Mutations in a minibinder against a clostridial DUF2442 protein

The target was a DUF2442 domain-containing protein from Clostridia.

Target sequence: MDCHKIKNIQVDSQHYILLVLFDNGVVKEIDFKPKLDEEFYGDLKNKLLFEQAKVDTHGYGVSWNEDIDISEYELWNIGKITNNQISN

Starting binder: MNIKTIKDNARRTLIQLKKRMGDEIEVDPNDVWKNFEADEMDLHVVVEAGGEKKPLRLAVPLVELDGEHSDADLDEIAKDLAAIARAEIAAAQ

Computed backbone of the complex, before any changes:
Amino acid sequence: MDCHKIKNIQVDSQHYILLVLFDNGVVKEIDFKPKLDEEFYGDLKNKLLFEQAKVDTHGYGVSWNEDIDISEYELWNIGKITNNQISN
Amino acid sequence: MNIKTIKDNARRTLIQLKKRMGDEIEVDPNDVWKNFEADEMDLHVVVEAGGEKKPLRLAVPLVELDGEHSDADLDEIAKDLAAIARAEIAAAQ
């Protein structure tokens, strides 16, 4: 069972993009625009809320508030590998 | 679907799992995360396998956690999760 703990993120609320650095050194880009049309992520259209994304202390996911979060497993599976850089 | 109820029932399921497995498993009931792409809740635990601590990702369909559940209902889910976790422990030996 693979768990790709999240080490850090970078948020681009202008374009609704997360860059996610996993603990294996891989960086993935997640475009949230398709998810903004989904039932559980629609409130993230609010750029001030989107900007508040934070990494779980155990690295198991990203949350914006108590109600809105996404697992590391989903981010890994939907993300696209990129050579963009994130501060460790 | 009520996501707050689903998350609460996921936390309660982890508590039942800890009761079943005792010292075989380390549980933080807050280690529950939405995997909407799969319509599942990811429950993260740590087991000891092969002399090392091994993180496990366990998954439960969101629909099974929705609505009102007794502790007994959630314990039935925990029973299935315990079987999976014990299989992972056994496979590492």

All structures and binding outcomes here were computed rather than measured, with designs ranked by a model's assessment of the interface.

Round 1 made W33A in the binder's first strand, where Trp33 lay against target Asp56, Tyr60 through Ser63, Asp69 and Ser71. The modelled interface improved greatly, and this variant became the current lead. Ala33 touched only Ser71, but binder Asp28 and Asp31 now packed against target His58, and binder His44 hydrogen-bonded to target Glu72. The bulky indole had probably kept its neighbours from seating closely.

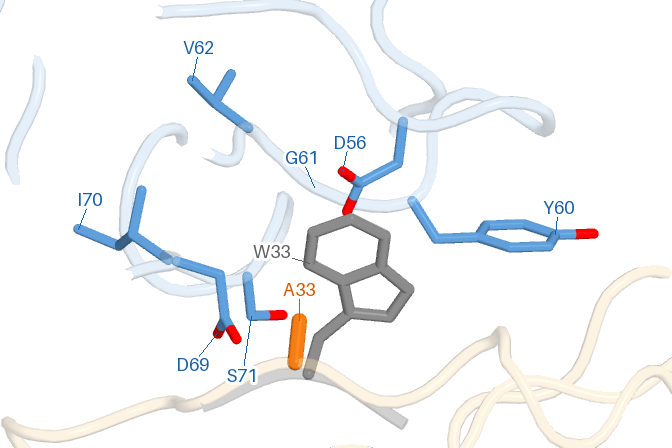
W33A near target Tyr60, Asp69 and Ser71, with the old side chain gray, the new one orange and target residues blue. Each close-up shows one of several predicted models, with close polar atoms joined by dashes; the text counts only contacts that most of the models share.

Round 2 tried K4L in the first helix, where Lys4 formed a salt bridge with target Asp67. The variant scored below the current lead. Leucine still touched Asp67 but could not pair with its charge, which likely explained the drop.

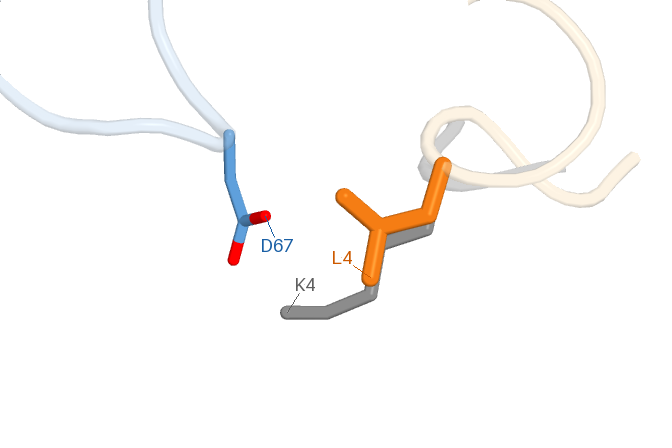
K4L beside target Asp67.

In round 3, D31Y replaced a loop aspartate that hydrogen-bonded to target His58 and rested against both it and Tyr60. The modelled interface deteriorated sharply, and the binder could not be placed reliably. The large ring may have crowded the loop while removing its hydrogen bond.

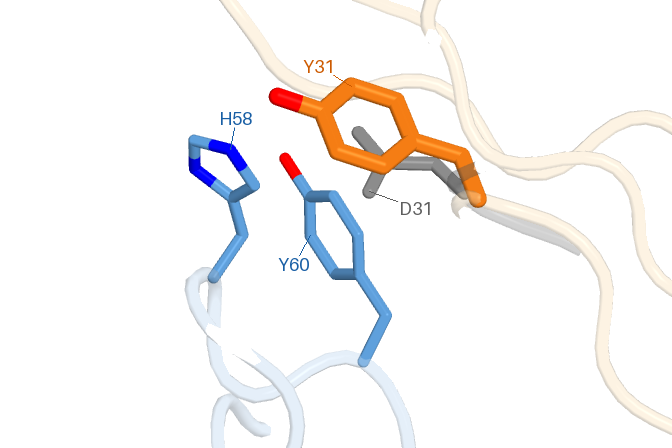
D31Y with target His58 and Tyr60.

Round 4 returned with K4Y to the helix lysine paired with target Asp67. This scored far below the current lead. The binder shifted, and Tyr4 lay against target Asp56, Ser63, Asn65 and Glu66. As with leucine, the salt bridge was gone, and the new contacts apparently could not compensate.

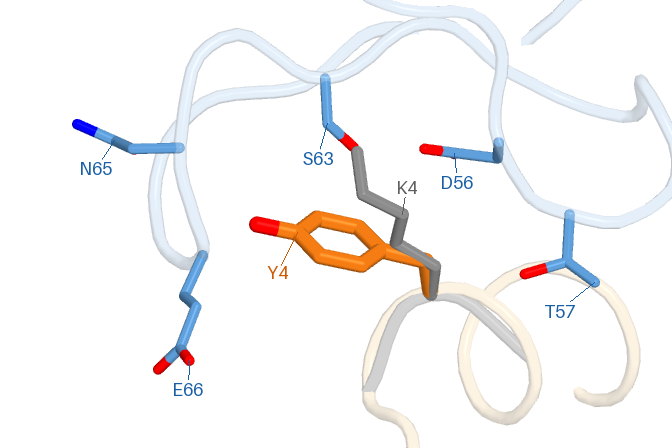
K4Y near target Asp56, Ser63, Asn65 and Glu66, with the old binder laid onto the new pose.

Round 5 made H44Y in the second strand, where His44 touched target Tyr60 and hydrogen-bonded to Glu72. The modelled interface improved, and the mutation joined W33A in the current lead. Tyr44 kept those interactions and also reached target Cys3, while binder Phe36 picked up target Glu38. The longer aromatic side chain seemed to fill more space without sacrificing the polar contact.

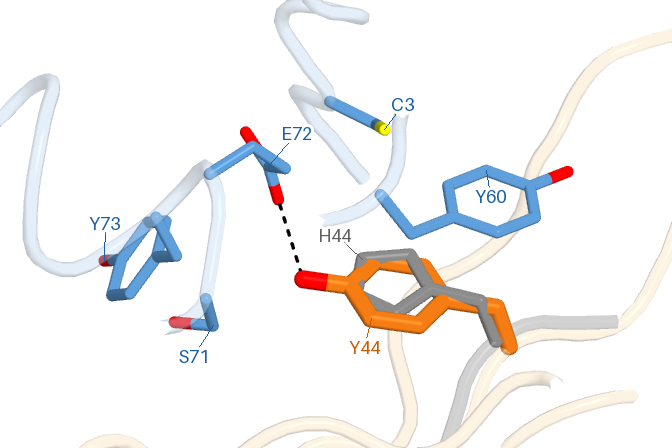
H44Y among target Cys3, Tyr60 and Glu72.

In round 6, E88K reversed the charge of a second-helix residue that only grazed target Met1. It scored about level with the current lead and was not kept. Lys88 likewise only brushed Met1, which binder Lys54 now touched. Charge probably mattered little at so peripheral a position.

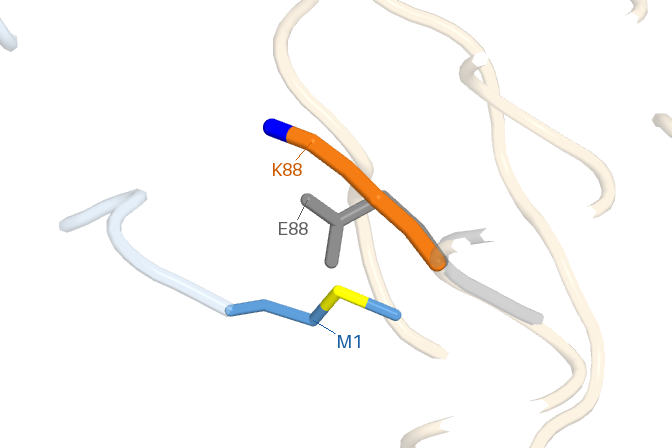
E88K near target Met1.

Round 7 tried V46F in the second strand, where valine made slight contact with target Tyr60. The modelled interface deteriorated. Phe46 packed against target His58 and Tyr60, but binder Asp31 lost its contact with Tyr60, suggesting that the ring competed with the loop for this surface.

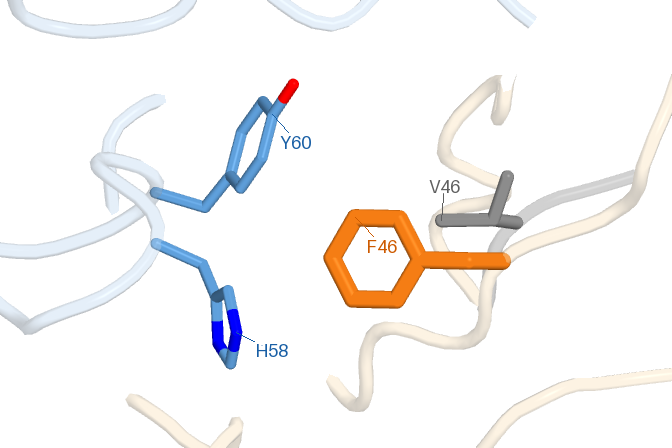
V46F with target His58 and Tyr60.

Round 8, Y44I, replaced the strand tyrosine that touched target Cys3 and Tyr60 and hydrogen-bonded to Glu72. The variant scored far below the current lead, with no dependable bound arrangement. Isoleucine has neither a ring nor a side-chain hydrogen-bond donor, and either loss could have contributed.

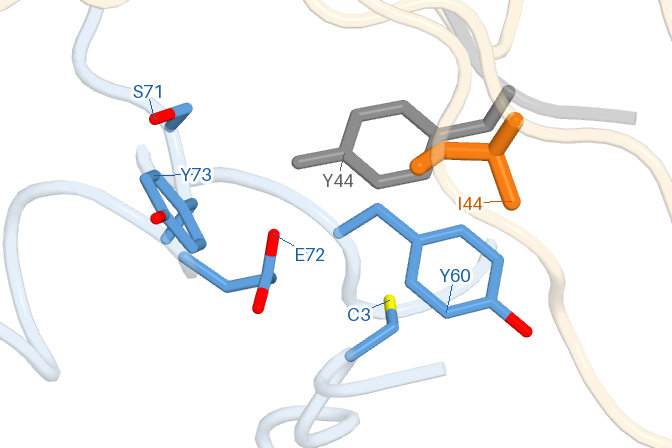
Y44I among target Cys3, Tyr60 and Glu72.

In round 9, D42H changed a second-strand aspartate that hydrogen-bonded to target Ser71. The result fell below the current lead. His42 leaned on target Tyr73 instead, binder Arg57 gained a salt bridge to target Glu72, and binder Lys4 lost its packing against target Asp67. The new interactions seemed not to repay the loss of the Ser71 bond.

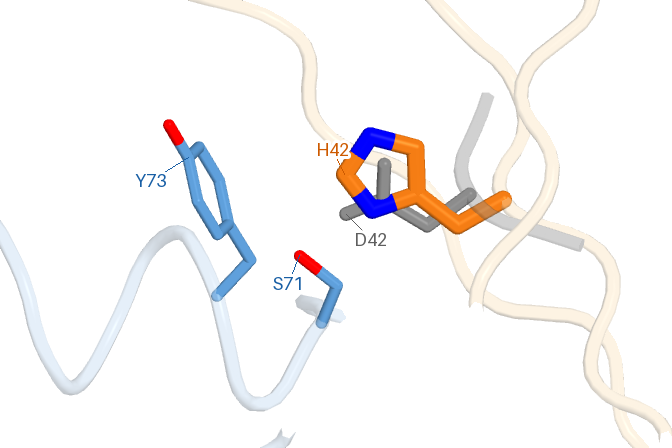
D42H with target Ser71 and Tyr73.

Round 10 made I3V in the first helix, shortening a side chain that rested on target Phe40. The modelled interface held steady, and the current lead stayed. Val3 kept Phe40 and added target Asp67, while binder Phe36 lost target Glu38. A smaller hydrophobic residue apparently sufficed.

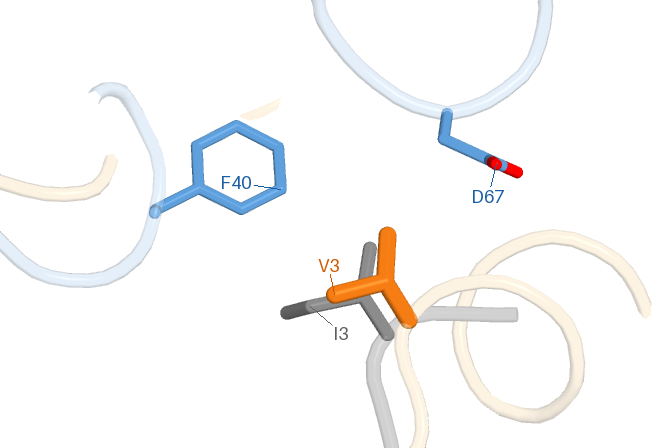
I3V beside target Phe40 and Asp67.

Round 11 tried E37V at a loop glutamate that formed a salt bridge with target Lys35 and touched Ile78 and the like-charged Glu74. It scored below the current lead. Val37 retained only Glu74, so the lost reach and charge pairing may have outweighed any relief from repulsion.

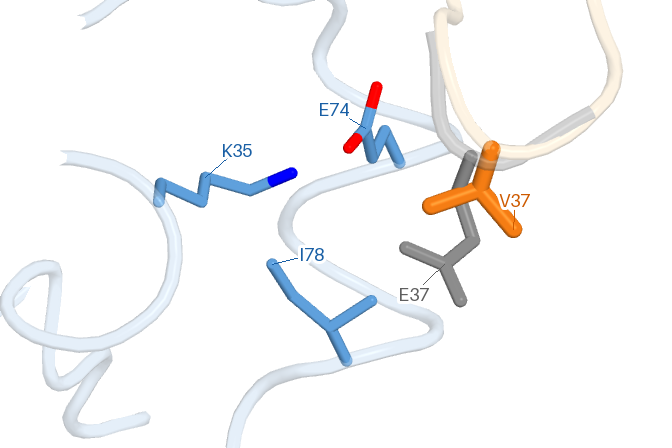
E37V with target Lys35, Glu74 and Ile78.

Round 12 used Y44V to revisit the tyrosine spanning target Cys3, Tyr60 and Glu72. The modelled interface deteriorated greatly. Valine still touched Cys3 and Tyr60 but lost Glu72 entirely, although binder Asp28 gained a hydrogen bond to target His58. Histidine and tyrosine both bonded to Glu72, whereas the valine and isoleucine side chains could not, which pointed to that interaction as important.

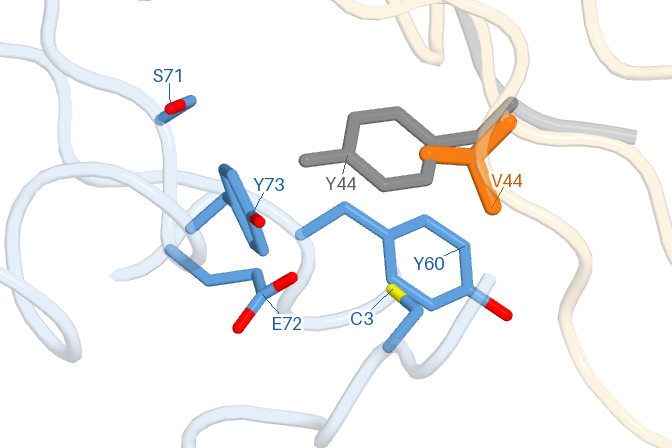
Y44V among target Cys3, Tyr60 and Glu72.

In round 13, I3L altered the branching of the helix residue lying on target Phe40. The variant roughly matched the current lead and was set aside. Leu3 kept that contact, and binder Phe36 again lost target Glu38. Together with valine, this suggested a tolerance for different aliphatic shapes.

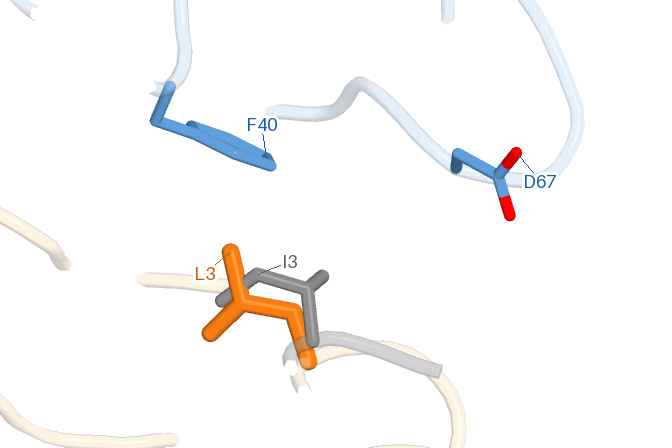
I3L beside target Phe40 and Asp67.

Round 14 made D28T at a loop aspartate resting against target His58. This scored far below the current lead, and the model found no convincing placement for the binder. Threonine may have disturbed the loop's shape or removed a useful charge, but the old contact alone did not explain so large a fall.

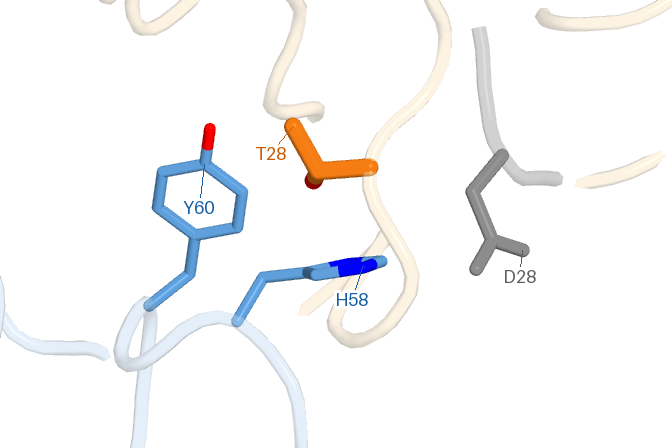
D28T near target His58 and Tyr60, with the variant laid onto the earlier design's pose.

Round 15 tried D31T nearby, at the aspartate that hydrogen-bonded to target His58 and touched Tyr60. The modelled interface deteriorated severely. Thr31 touched both but lacked the hydrogen bond. Elsewhere, binder Asp28 bonded to His58, binder Lys54 met target Met1, and binder Phe36 lost target Glu38. With tyrosine also faring poorly, position 31 appeared to need aspartate's particular bonding.

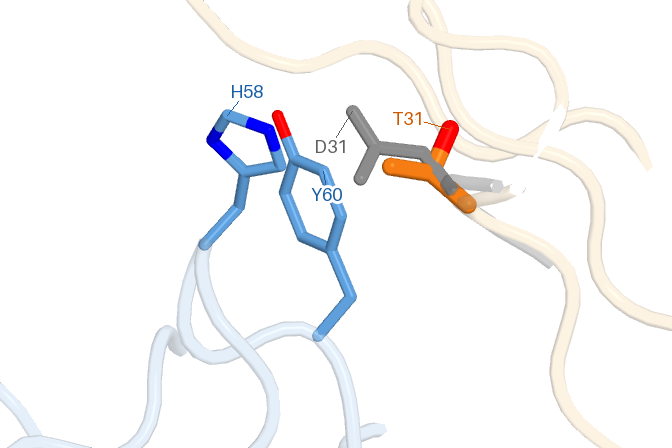
D31T with target His58 and Tyr60.

In round 16, D39R reversed the charge of a second-strand residue with no persistent target contact. The variant scored above the current lead and replaced it. Arg39 made no lasting contact either, but binder Ile3 reached target Asp67, binder Lys34 hydrogen-bonded to the backbone of target Asp69, and binder Phe36 traded target Glu38 for Glu39. The benefit was presumably indirect, perhaps a better charge match to this acidic surface.

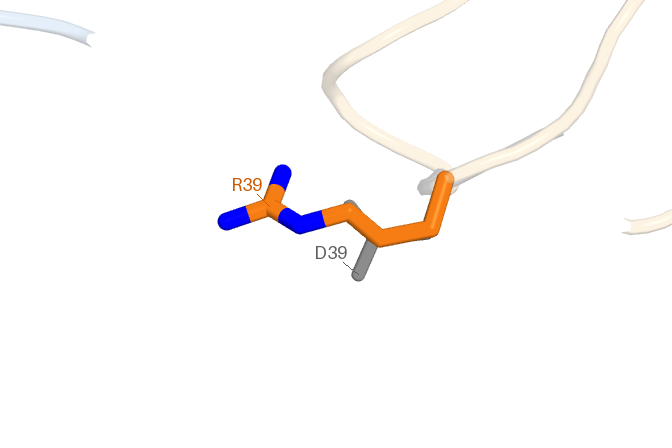
D39R, with no target residue close enough to be drawn.

Round 17 made F36W in a loop, where Phe36 touched target Glu39 and Phe40 and bonded through its backbone to Glu74. The modelled interface was about as good as before, and phenylalanine stayed. Trp36 kept those interactions and added target Glu38 and Tyr41, so the smaller ring probably already supplied the useful packing.

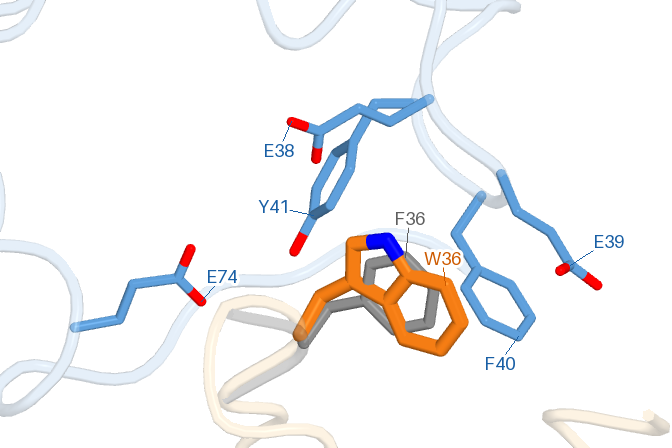
F36W among target Glu38, Glu39, Phe40, Tyr41 and Glu74.

Round 18 tried E37R at the loop glutamate, which in the current lead touched target Glu74 and sat near the negative charges of both it and Glu38. The variant scored about the same and was not retained. Arg37 packed against target Glu74 and Ile78 without forming a salt bridge. Given the valine result, a long polar side chain may have mattered more than the sign of its charge.

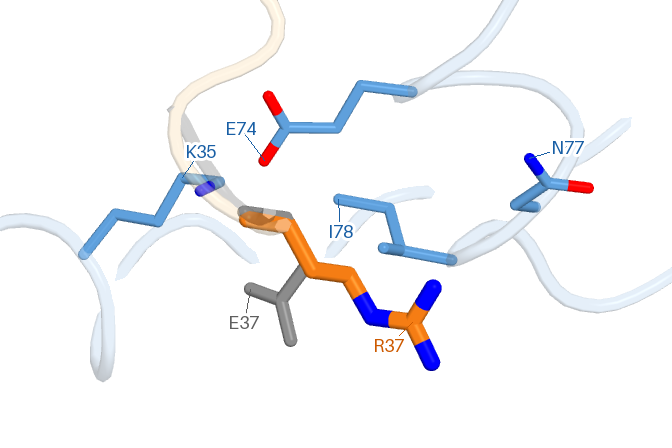
E37R with target Lys35, Glu74, Asn77 and Ile78.

In round 19, G67Q replaced a loop glycine that had no regular contact with the target. The modelled interface neither improved nor deteriorated appreciably, and the current lead stood. Gln67 also stayed unengaged, which likely explained the indifference. The backbone of binder Met1 gained a hydrogen bond to target Glu39, while binder Lys4 lost its packing against target Asp67.

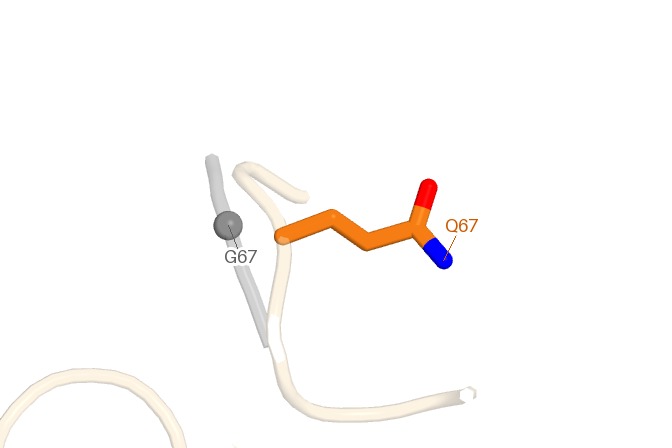
G67Q, with no target residue near enough to be shown.

The best design overall carried W33A, H44Y and D39R, and its confidently predicted interface scored far above that of the starting binder.

Final binder: MNIKTIKDNARRTLIQLKKRMGDEIEVDPNDVAKNFEAREMDLYVVVEAGGEKKPLRLAVPLVELDGEHSDADLDEIAKDLAAIARAEIAAAQ

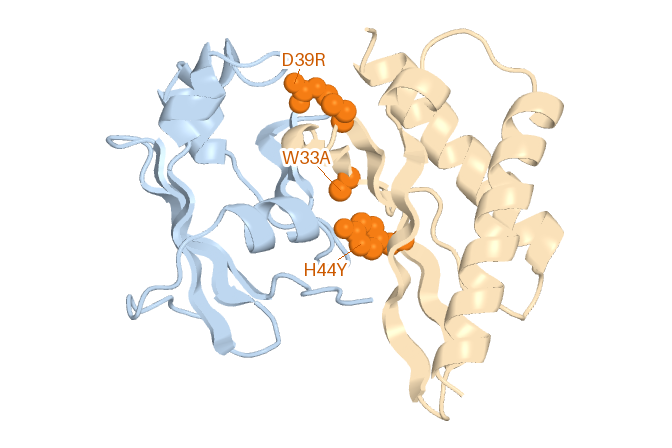
The final complex, with the target pale blue, the binder pale orange and the side chains changed by W33A, H44Y and D39R as orange spheres.

Against this target, the predictions favored a small residue at binder position 33, beside the backbone hydrogen bonds running from binder Lys34 to target Asp69 and Ser71. They favored tyrosine at 44, able to cover target Cys3 and Tyr60 while bonding to Glu72. Aspartates were preferred at binder 28 and 31 against target His58, and at 42 against target Ser71, as was lysine at 4 opposite target Asp67. Arginine was preferred to aspartate at binder 39, despite lacking a steady contact.

Around target Phe40, the predictions accepted each aliphatic residue tried at binder position 3 and either phenylalanine or tryptophan at 36, while 37 took a long side chain of either charge. They disfavored large rings at binder 31, 33 and 46, valine at 37, and mutations that gave up the hydrogen bonds or salt bridge at 4, 31, 42 and 44 for packing alone.